# Mutating a minibinder against a Dendryphion nanum extracellular globin

The target is extracellular globin from Dendryphion nanum, possibly a single domain of it.

Target sequence: MKCSIFLYFLPLLQARGYPVHQTFALPTTLLTFASLWAGDIGQVTRFLDQAESISPEDFVARATTALAFQLDEFQFKNSLDGFIGQDPLLRAANQTLIGDGTLDMVVDLLEELVKKGKEGIENVKRINEVRCNRILPAVDVYFNAVTASDASFRRLVAARADGCFPRV

Starting binder sequence: MTRRAIARILRASYRRNTRALDRAERAFRSAGDFTEETERQIRSIRRSIRRSYRRMRSSPVFSEVLDEARR

Structure prediction before any mutation:
């Protein structure tokens, strides 16, 4: 029986409004959905980094794949929100991601890439701009909330595209 | 072949999300944490997963791909 970790975790969950009777299963459940969300983020990031080098004949398939992973992000965010969506610490992040429509903006820009093919390549810069400055910082708030639920969890990273970083 | 690959990704994502939720349900039961509230949360999340998959399926970009994969 591993009771010492439970004792540290129970006060943290109560401070965040989580039901006490759910503490034994909740941190692993949160980490599972957050890790799946991070995986989707990474797939979109990989496409954005590779987009200029993808051949015109492969581009639409690759953009459609990235769009599928972008839509899948909503699924894992929604699953997290089902457990922790009432956490006041997530209110501003959820406003950024959903209320301000930033996730939907990325969906729309990726749909344009699918329709236009490589002729729409300027959307890659626009997607990076909203992801780097607004979306991924809000995702970090979610991931930090998840990893704070158990002191043994390693930091979970929302992978940034090369386009997030200033050129020298 | 590209349409089949995309259809596999969309279907696999739906299955992955559903399996993650099933695993969560089993973990709550194992820990003795499966309350009526937890059951309602999981049911609501499962409904949301299905609703989002149906919306994705009805998107003009994906509807042809998903129909092709089901032939």
């Amino acid at each position: 029986m591993k009771c010492s970790i439970f004792l540290y975790f129970l006060p943290l969950l109560q401070a965040r409004g989580y039901p006490v009777h759910q503490t034994f299963a909740l941190p692993t459940t949160l980490l599972t959905f957050a890790s799946l969300w991070a995986g989707d983020i990474g797939q979109v990031t990989r496409f954005l980094d590779q987009a200029e080098s993808i051949s015109p004949e492969d581009f639409v398939a690759r953009a459609t794949t990235a769009l599928a992973f972008q839509l899948d992000e909503f699924q894992f965010k929604n699953s997290l929100d089902g457990f922790i969506g009432q956490d006041p610490l997530l209110r501003a992040a959820n406003q950024t991601l959903i209320g301000d429509g930033t996730l939907d903006m990325v969906v729309d820009l990726l749909e344009e890439l699918v329709k236009k093919g490589k002729e729409g390549i300027e959307n890659v810069k626009r997607i990076n701009e909203v992801r780097c400055n607004r979306i991924l910082p809000a995702v970090d708030v979610y991931f930090n909330a998840v990893t704070a639920s158990d002191a043994s969890f390693r930091r979970l990273v929302a992978a940034r595209a090369d386009g997030c970083f200033p050129r020298v | 072949m590209t349409r089949r690959a995309i259809a596999r990704i969309l279907r696999a994502s739906y299955r992955r999300n559903t399996r993650a939720l099933d695993r969560a349900e089993r973990a709550f039961r194992s820990a003795g944490d499966f309350t009526e509230e937890t059951e309602r949360q999981i049911r609501s999340i499962r409904r949301s997963i299905r609703r989002s998959y149906r919306r994705m399926r009805s998107s003009p970009v994906f509807s042809e791909v998903l129909d092709e994969a089901r032939r």

All structures and effects here are computational predictions, and none has been confirmed by experiment.

## p.Arg16Lys/p.Asn17His/p.Ser59Asn

How do two mutations in the binder's first helix and one in a loop compare with the starting design?

Result: Predicted affinity is higher, and this candidate becomes the parent. His17 keeps Asn17's hydrogen bond to target Ser79, stays against target Gln75 and Phe76, and also reaches target Phe33. Its polar ring plausibly suits this mix of polar and aromatic neighbours. Lys16 gives up arginine's salt bridges with target Asp40 and Asp72 to rest on target Leu36, while Asn59 makes only marginal contact. Elsewhere, binder Glu64 pairs with target Lys115. No single mutation can be credited.

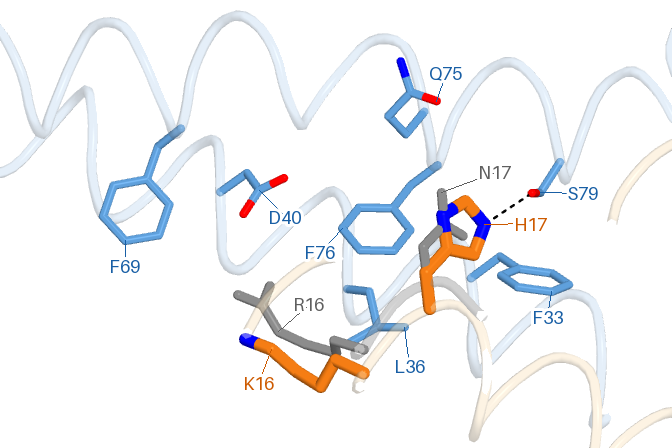
Close-up of p.Asn17His/p.Arg16Lys, with old side chains in gray, new ones in orange, and target residues including Phe33, Leu36, Asp40 and Ser79 in blue. These views use one predicted model apiece and draw its polar contacts as dashes; some don't hold up in repeat predictions, and the text doesn't count them.

## p.Ile42Val/p.Val61Ala

What follows from shortening side chains in the second and third helices?

Result: The candidate ranks lower and is dropped. Ile42 lies against target Phe83, which Val42 hardly reaches. Ala61 loses valine's contact with target Glu111 and only grazes target Leu67 and Val114. Looser packing at either site could be responsible.

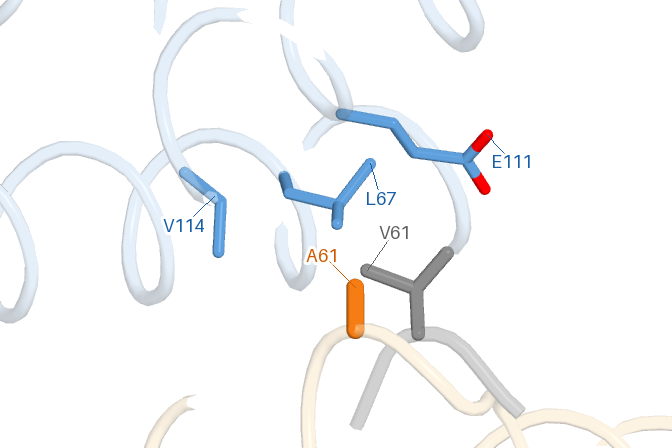
Close-up of p.Val61Ala with target Leu67, Glu111 and Val114.

## p.Leu21Asp/p.Phe28Leu/p.Glu64Leu

How does the binder respond to these mutations in its first and third helices?

Result: They are predicted to impair binding severely, so the parent stays. In the parent, Leu21 meets target Phe33, Phe28 nestles among target Ala25, Leu26, Thr29 and Phe83, and Glu64 forms its salt bridge. The candidate cannot be placed reliably, so its contacts are unknown. A charge beside an aromatic ring and the loss of Phe28's broad surface are both plausible causes.

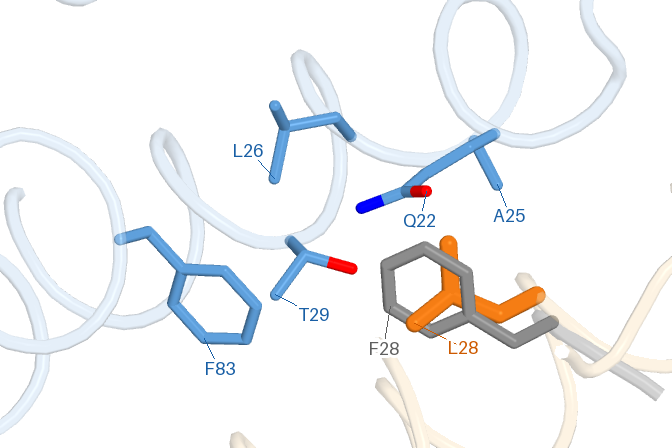
Close-up of p.Phe28Leu with target Ala25, Leu26, Thr29 and Phe83.

## p.Leu21Tyr/p.Phe28Ile/p.Ala31Ile

What do these three uncharged replacements in the first helix do?

Result: Predicted affinity is far lower, and the candidate is discarded. Again no trustworthy binding geometry emerges. Ala31 has no stable contact to lose, which directs suspicion to Leu21 and Phe28. Their nonpolar patch may demand particular shapes, though the two positions are not tested separately.

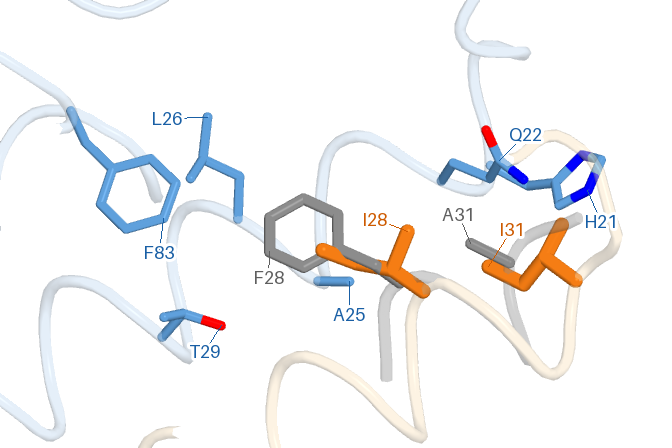
Close-up of p.Phe28Ile/p.Ala31Ile with target Gln22, Ala25, Leu26, Thr29 and Phe83.

## p.Ile6Ser/p.Arg23Val

What is the effect of placing serine and valine in the first helix?

Result: The pair is predicted to weaken binding and is not kept. Ile6 sits against target Thr64, whereas the small, polar Ser6 merely brushes it. Val23 loses only arginine's faint contact with target Thr32, so position 6 is the likelier cause. The third helix also loses its contacts with target Glu111, Val114 and Lys115.

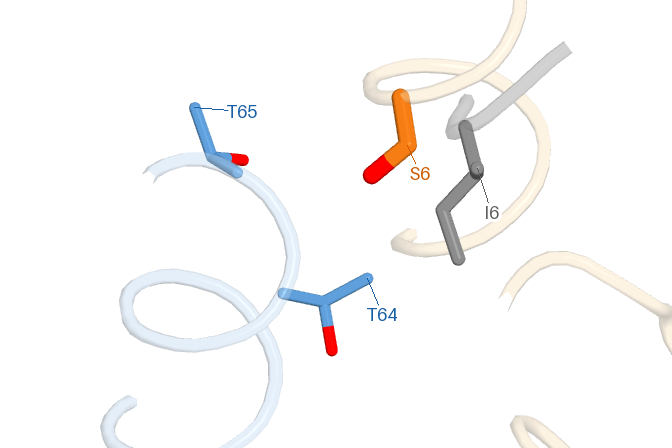
Close-up of p.Ile6Ser with target Thr64 and Thr65.

## p.Ile9Tyr/p.Ala31Glu

How does the first helix fare with an added tyrosine and glutamate?

Result: Predicted affinity is about the same, and the parent stands. Ile9 only skims the target, while Tyr9 meets target Phe69 and hydrogen-bonds to target Asp40 and Asp72. Glu31 newly bonds to the backbone of target Ala25. Losses elsewhere, including binder Ile42's contact with target Phe83 and binder Glu64's salt bridge, may offset these gains.

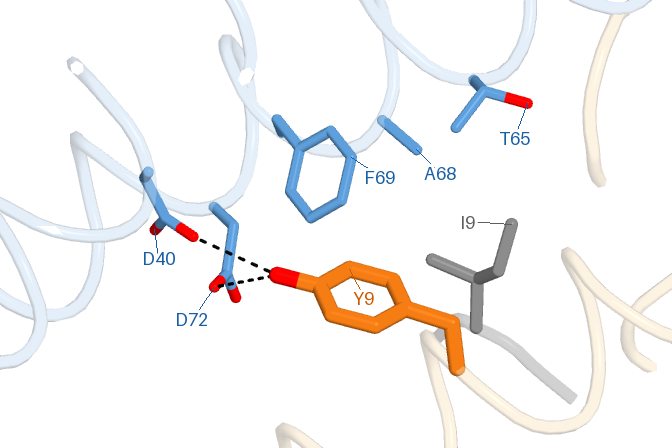
Close-up of p.Ile9Tyr with target Asp40, Phe69 and Asp72.

## p.Asp33Glu

Does it matter if an acidic side chain in the loop after the first helix grows by one carbon?

Result: This mutation is predicted to strengthen binding and is carried forward. Asp33 has no lasting contact in the parent, but Glu33 hydrogen-bonds to the backbone of target Ala25. The charge is unchanged, so the extra reach probably explains the gain. Binder Ile9 also settles against target Phe69, and the candidate advances despite losing binder Glu64's salt bridge.

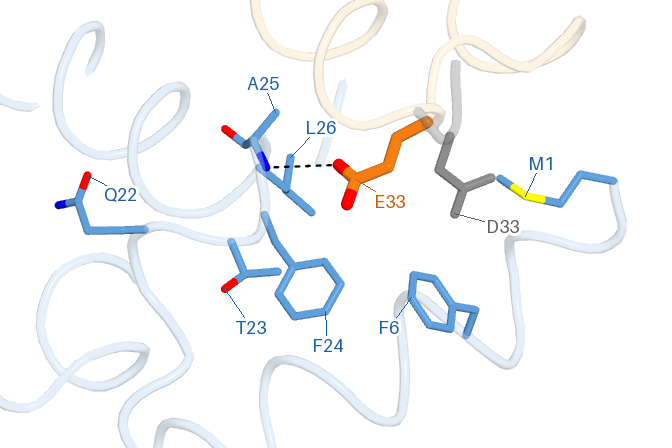
Close-up of p.Asp33Glu with target Thr23, Phe24, Ala25 and Leu26.

## p.Ser52His/p.Tyr53Arg

What comes of mutating these neighbours in the second helix?

Result: The candidate ranks higher and replaces the parent. Ser52 contacts target Gln75, and His52 spans both that residue and target Leu71. Neither tyrosine nor arginine at position 53 engages the target consistently. The broader histidine is the more likely contributor, but it is not tested alone.

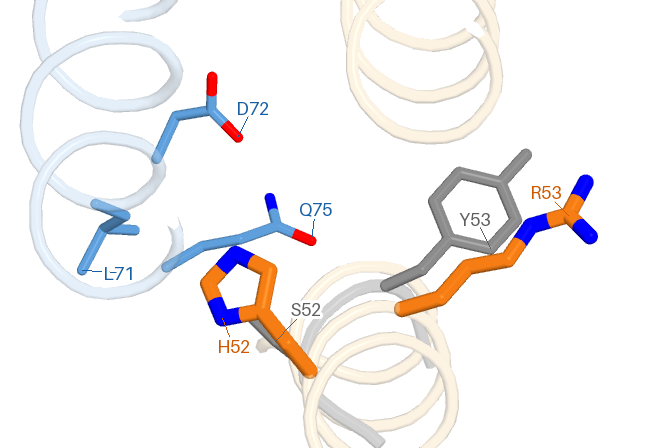
Close-up of p.Ser52His/p.Tyr53Arg with target Leu71, Asp72 and Gln75.

## p.Val65Leu

How does a longer nonpolar side chain in the third helix perform?

Result: The ranking is essentially unchanged, and Val65 is retained. Leu65 reaches target Thr64, while valine has no stable contact in this parent. The added contact may be too peripheral to matter.

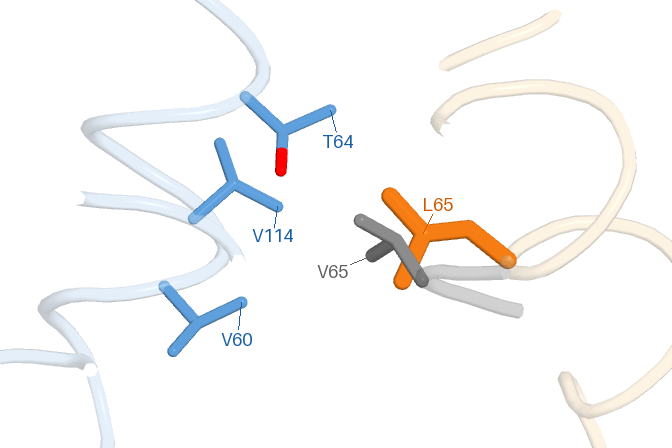
Close-up of p.Val65Leu with target Val60, Thr64 and Val114.

## p.Arg23Glu/p.His52Asn/p.Glu64Ala

What happens with one mutation in each helix?

Result: Predicted affinity is lower, so the candidate is set aside. Asn52 keeps the contact with target Gln75 but loses target Leu71. Glu23 forfeits only a glancing contact, and position 64 stays clear of the target with either residue. This fits the idea that the histidine ring usefully covers target Leu71, without proving it.

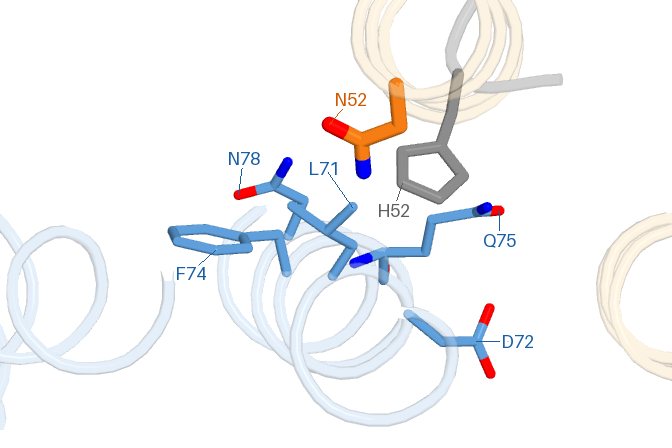
Close-up of p.His52Asn with target Leu71, Phe74 and Gln75.

## p.Ile9Leu/p.Thr18Val

How do these two aliphatic replacements in the first helix compare with the parent?

Result: Little changes in predicted affinity, and neither is adopted. Leu9 preserves isoleucine's contact with target Phe69 and adds target Thr65. Position 18 remains outside the interface. With the tyrosine candidate, this suggests that position 9 accepts various large side chains.

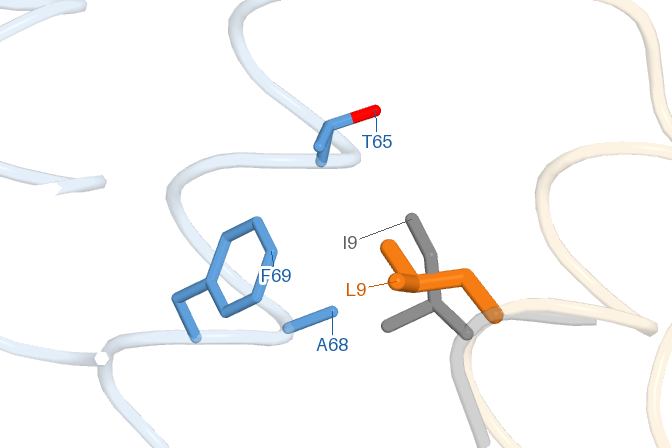
Close-up of p.Ile9Leu with target Thr65, Ala68 and Phe69.

## p.Ile45Phe

What does an aromatic ring do at this position in the second helix?

Result: It is predicted to impair binding, and Ile45 stays. Both side chains touch target Ser79, Gly82 and Phe83. With phenylalanine, however, binder Ile42 loses target Phe83 and binder His17 loses target Phe33. The bulkier ring may shift the helices, at a cost that new contacts elsewhere, such as binder Ser48's hydrogen bond to target Gln75, do not repay.

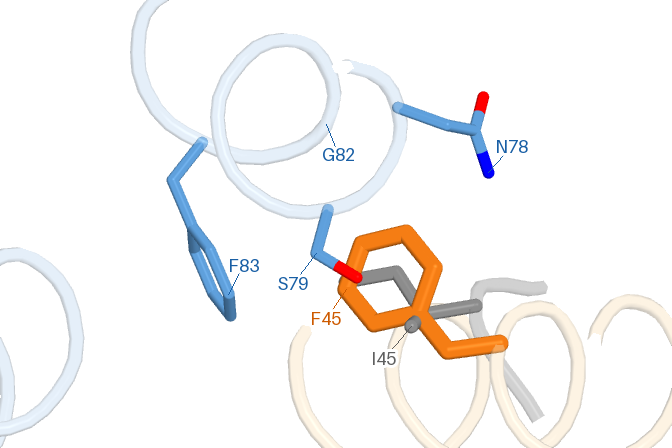
Close-up of p.Ile45Phe with target Ser79, Gly82 and Phe83.

## p.Arg23Glu/p.Ala27Leu

How does a charge reversal combine with a larger side chain one turn along the first helix?

Result: The candidate ranks about level with the parent, which remains in place. Ala27 scarcely reaches target Ala25, whereas Leu27 rests on it and on target Thr28. Glu23 loses the faint contact with target Thr32, and binder Glu33 loses its backbone hydrogen bond. Gains and losses may cancel.

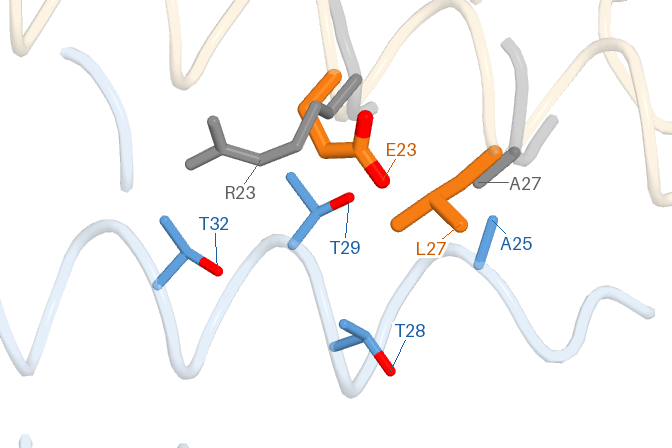
Close-up of p.Ala27Leu/p.Arg23Glu with target Ala25, Thr28, Thr29 and Thr32.

## p.Ser30Ala

Does removing a hydroxyl near the end of the first helix have an effect?

Result: Predicted affinity holds steady, and Ser30 is kept. Alanine generally favors helices, but neither residue makes a lasting contact with the target.

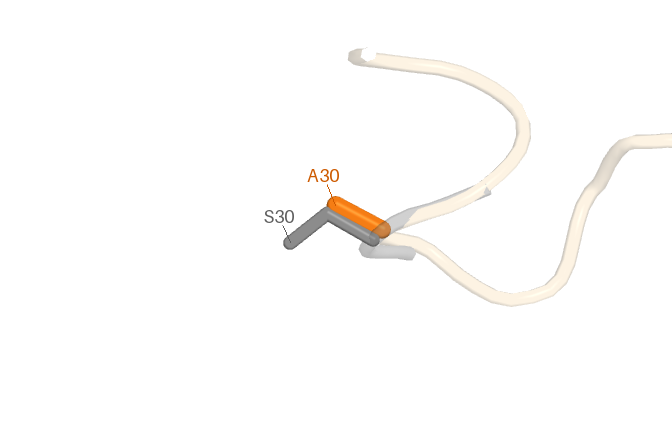
Close-up of p.Ser30Ala, with no target residue near enough to draw.

## p.Ile6Val/p.Glu33Asp/p.Val61Pro

What follows when the first helix, its adjoining loop and the third helix are mutated together?

Result: The combination is predicted to weaken binding and is dropped. Val6 contacts target Ala61 instead of Thr64. Asp33 loses the hydrogen bond to target Ala25, undoing a mutation that helped on its own. Val61 lies against target Leu67 and Val114, but Pro61 keeps only the latter. Any of the three could contribute.

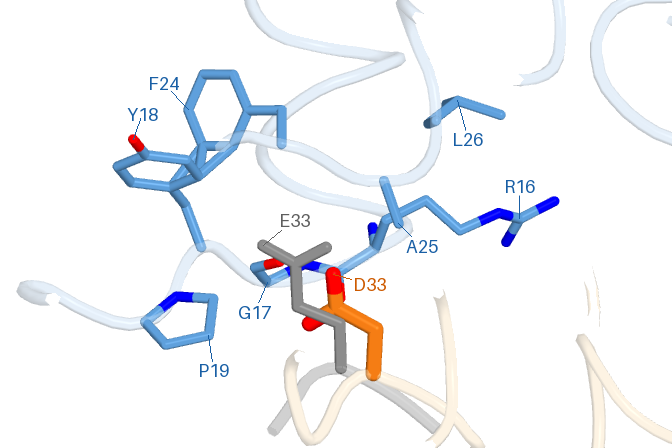
Close-up of p.Glu33Asp with target Phe24, Ala25 and Leu26.

## p.Ala27Leu

How does this first-helix leucine behave alone?

Result: The ranking hardly moves, so Ala27 stays. Leu27 again extends alanine's slight contact into packing against target Ala25 and Thr28, this time without costing Glu33 its hydrogen bond. Extra bulk here seems to offer little. The similar outcome with p.Arg23Glu included suggests that position 23 is tolerant too.

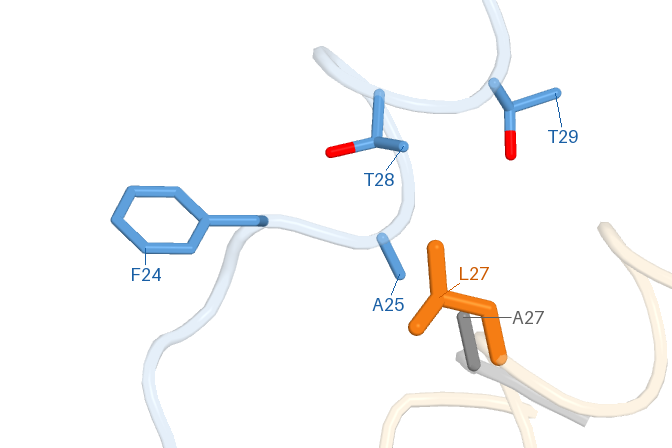
Close-up of p.Ala27Leu with target Phe24, Ala25, Thr28 and Thr29.

## p.Ser44Gly

What does glycine do within the second helix?

Result: Predicted affinity is comparable, and the parent is retained. Neither residue engages the target. Glycine tends to destabilize helices, but no such cost is evident in the ranking.

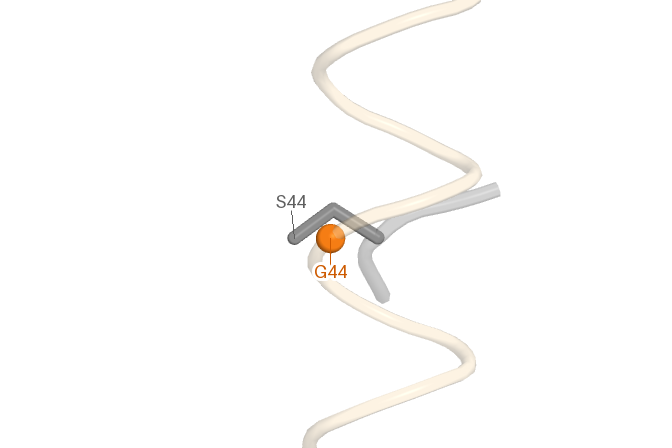
Close-up of p.Ser44Gly, with no target residue within drawing range.

## p.Glu64Leu

What is the effect of this third-helix mutation by itself?

Result: The candidate ranks about the same and is not adopted. Glu64 has already lost its salt bridge in this parent, and Leu64 finds no partner either. Although the parent differs, this supports attributing the severe drop with p.Leu21Asp/p.Phe28Leu/p.Glu64Leu to positions 21 and 28.

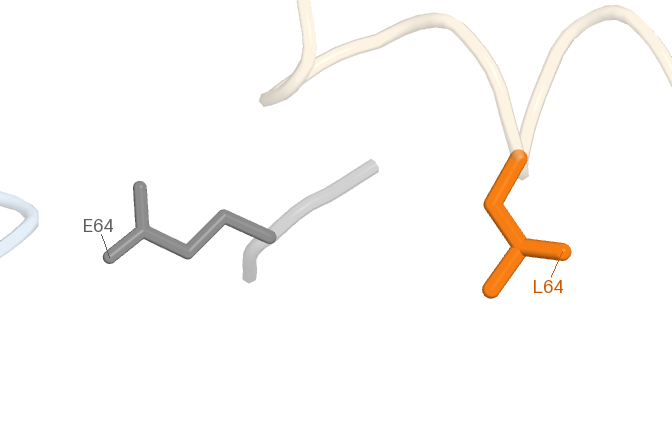
Close-up of p.Glu64Leu, with the old binder overlaid on the new pose and no target residue near enough to draw.

## The final design

The best design carries p.Arg16Lys/p.Asn17His/p.Asp33Glu/p.Ser52His/p.Tyr53Arg/p.Ser59Asn. It ranks far higher than the start, and its interface is predicted with confidence.

Final binder sequence: MTRRAIARILRASYRKHTRALDRAERAFRSAGEFTEETERQIRSIRRSIRRHRRRMRSNPVFSEVLDEARR

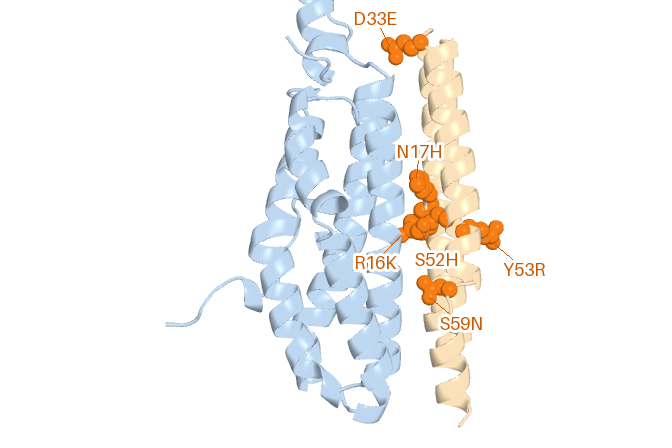
The whole final complex, with the target in pale blue, the binder in pale orange and side chains that differ from the start as orange spheres.

## What this target wants from a binder

The predictions favor closely fitted nonpolar side chains over a mostly helical target surface. Binder Leu21 covers target Phe33, while binder Phe28, Ile42 and Ile45 gather around target Phe83. Binder Ile6, Val61 and Phe62 cover the patch formed by target Thr64, Leu67, Ala68, Leu71 and Val114, although Phe62's role is inferred from contacts alone.

Where polar and nonpolar target residues mix, the favored designs carry histidine: at binder position 17 beside target Phe33, Phe76 and Ser79, and at 52 across target Leu71 and Gln75. At binder position 33, glutamate is preferred to aspartate, probably because it reaches the backbone of target Ala25.

The predictions argue most strongly against replacing binder Leu21 and Phe28 together. They also disfavor phenylalanine at binder position 45 and combinations that shrink positions 6, 42, 52 or 61. Extra contacts from binder positions 9, 27 and 65 bring no clear predicted benefit, and positions 30, 44 and 64 tolerate the single mutations tried.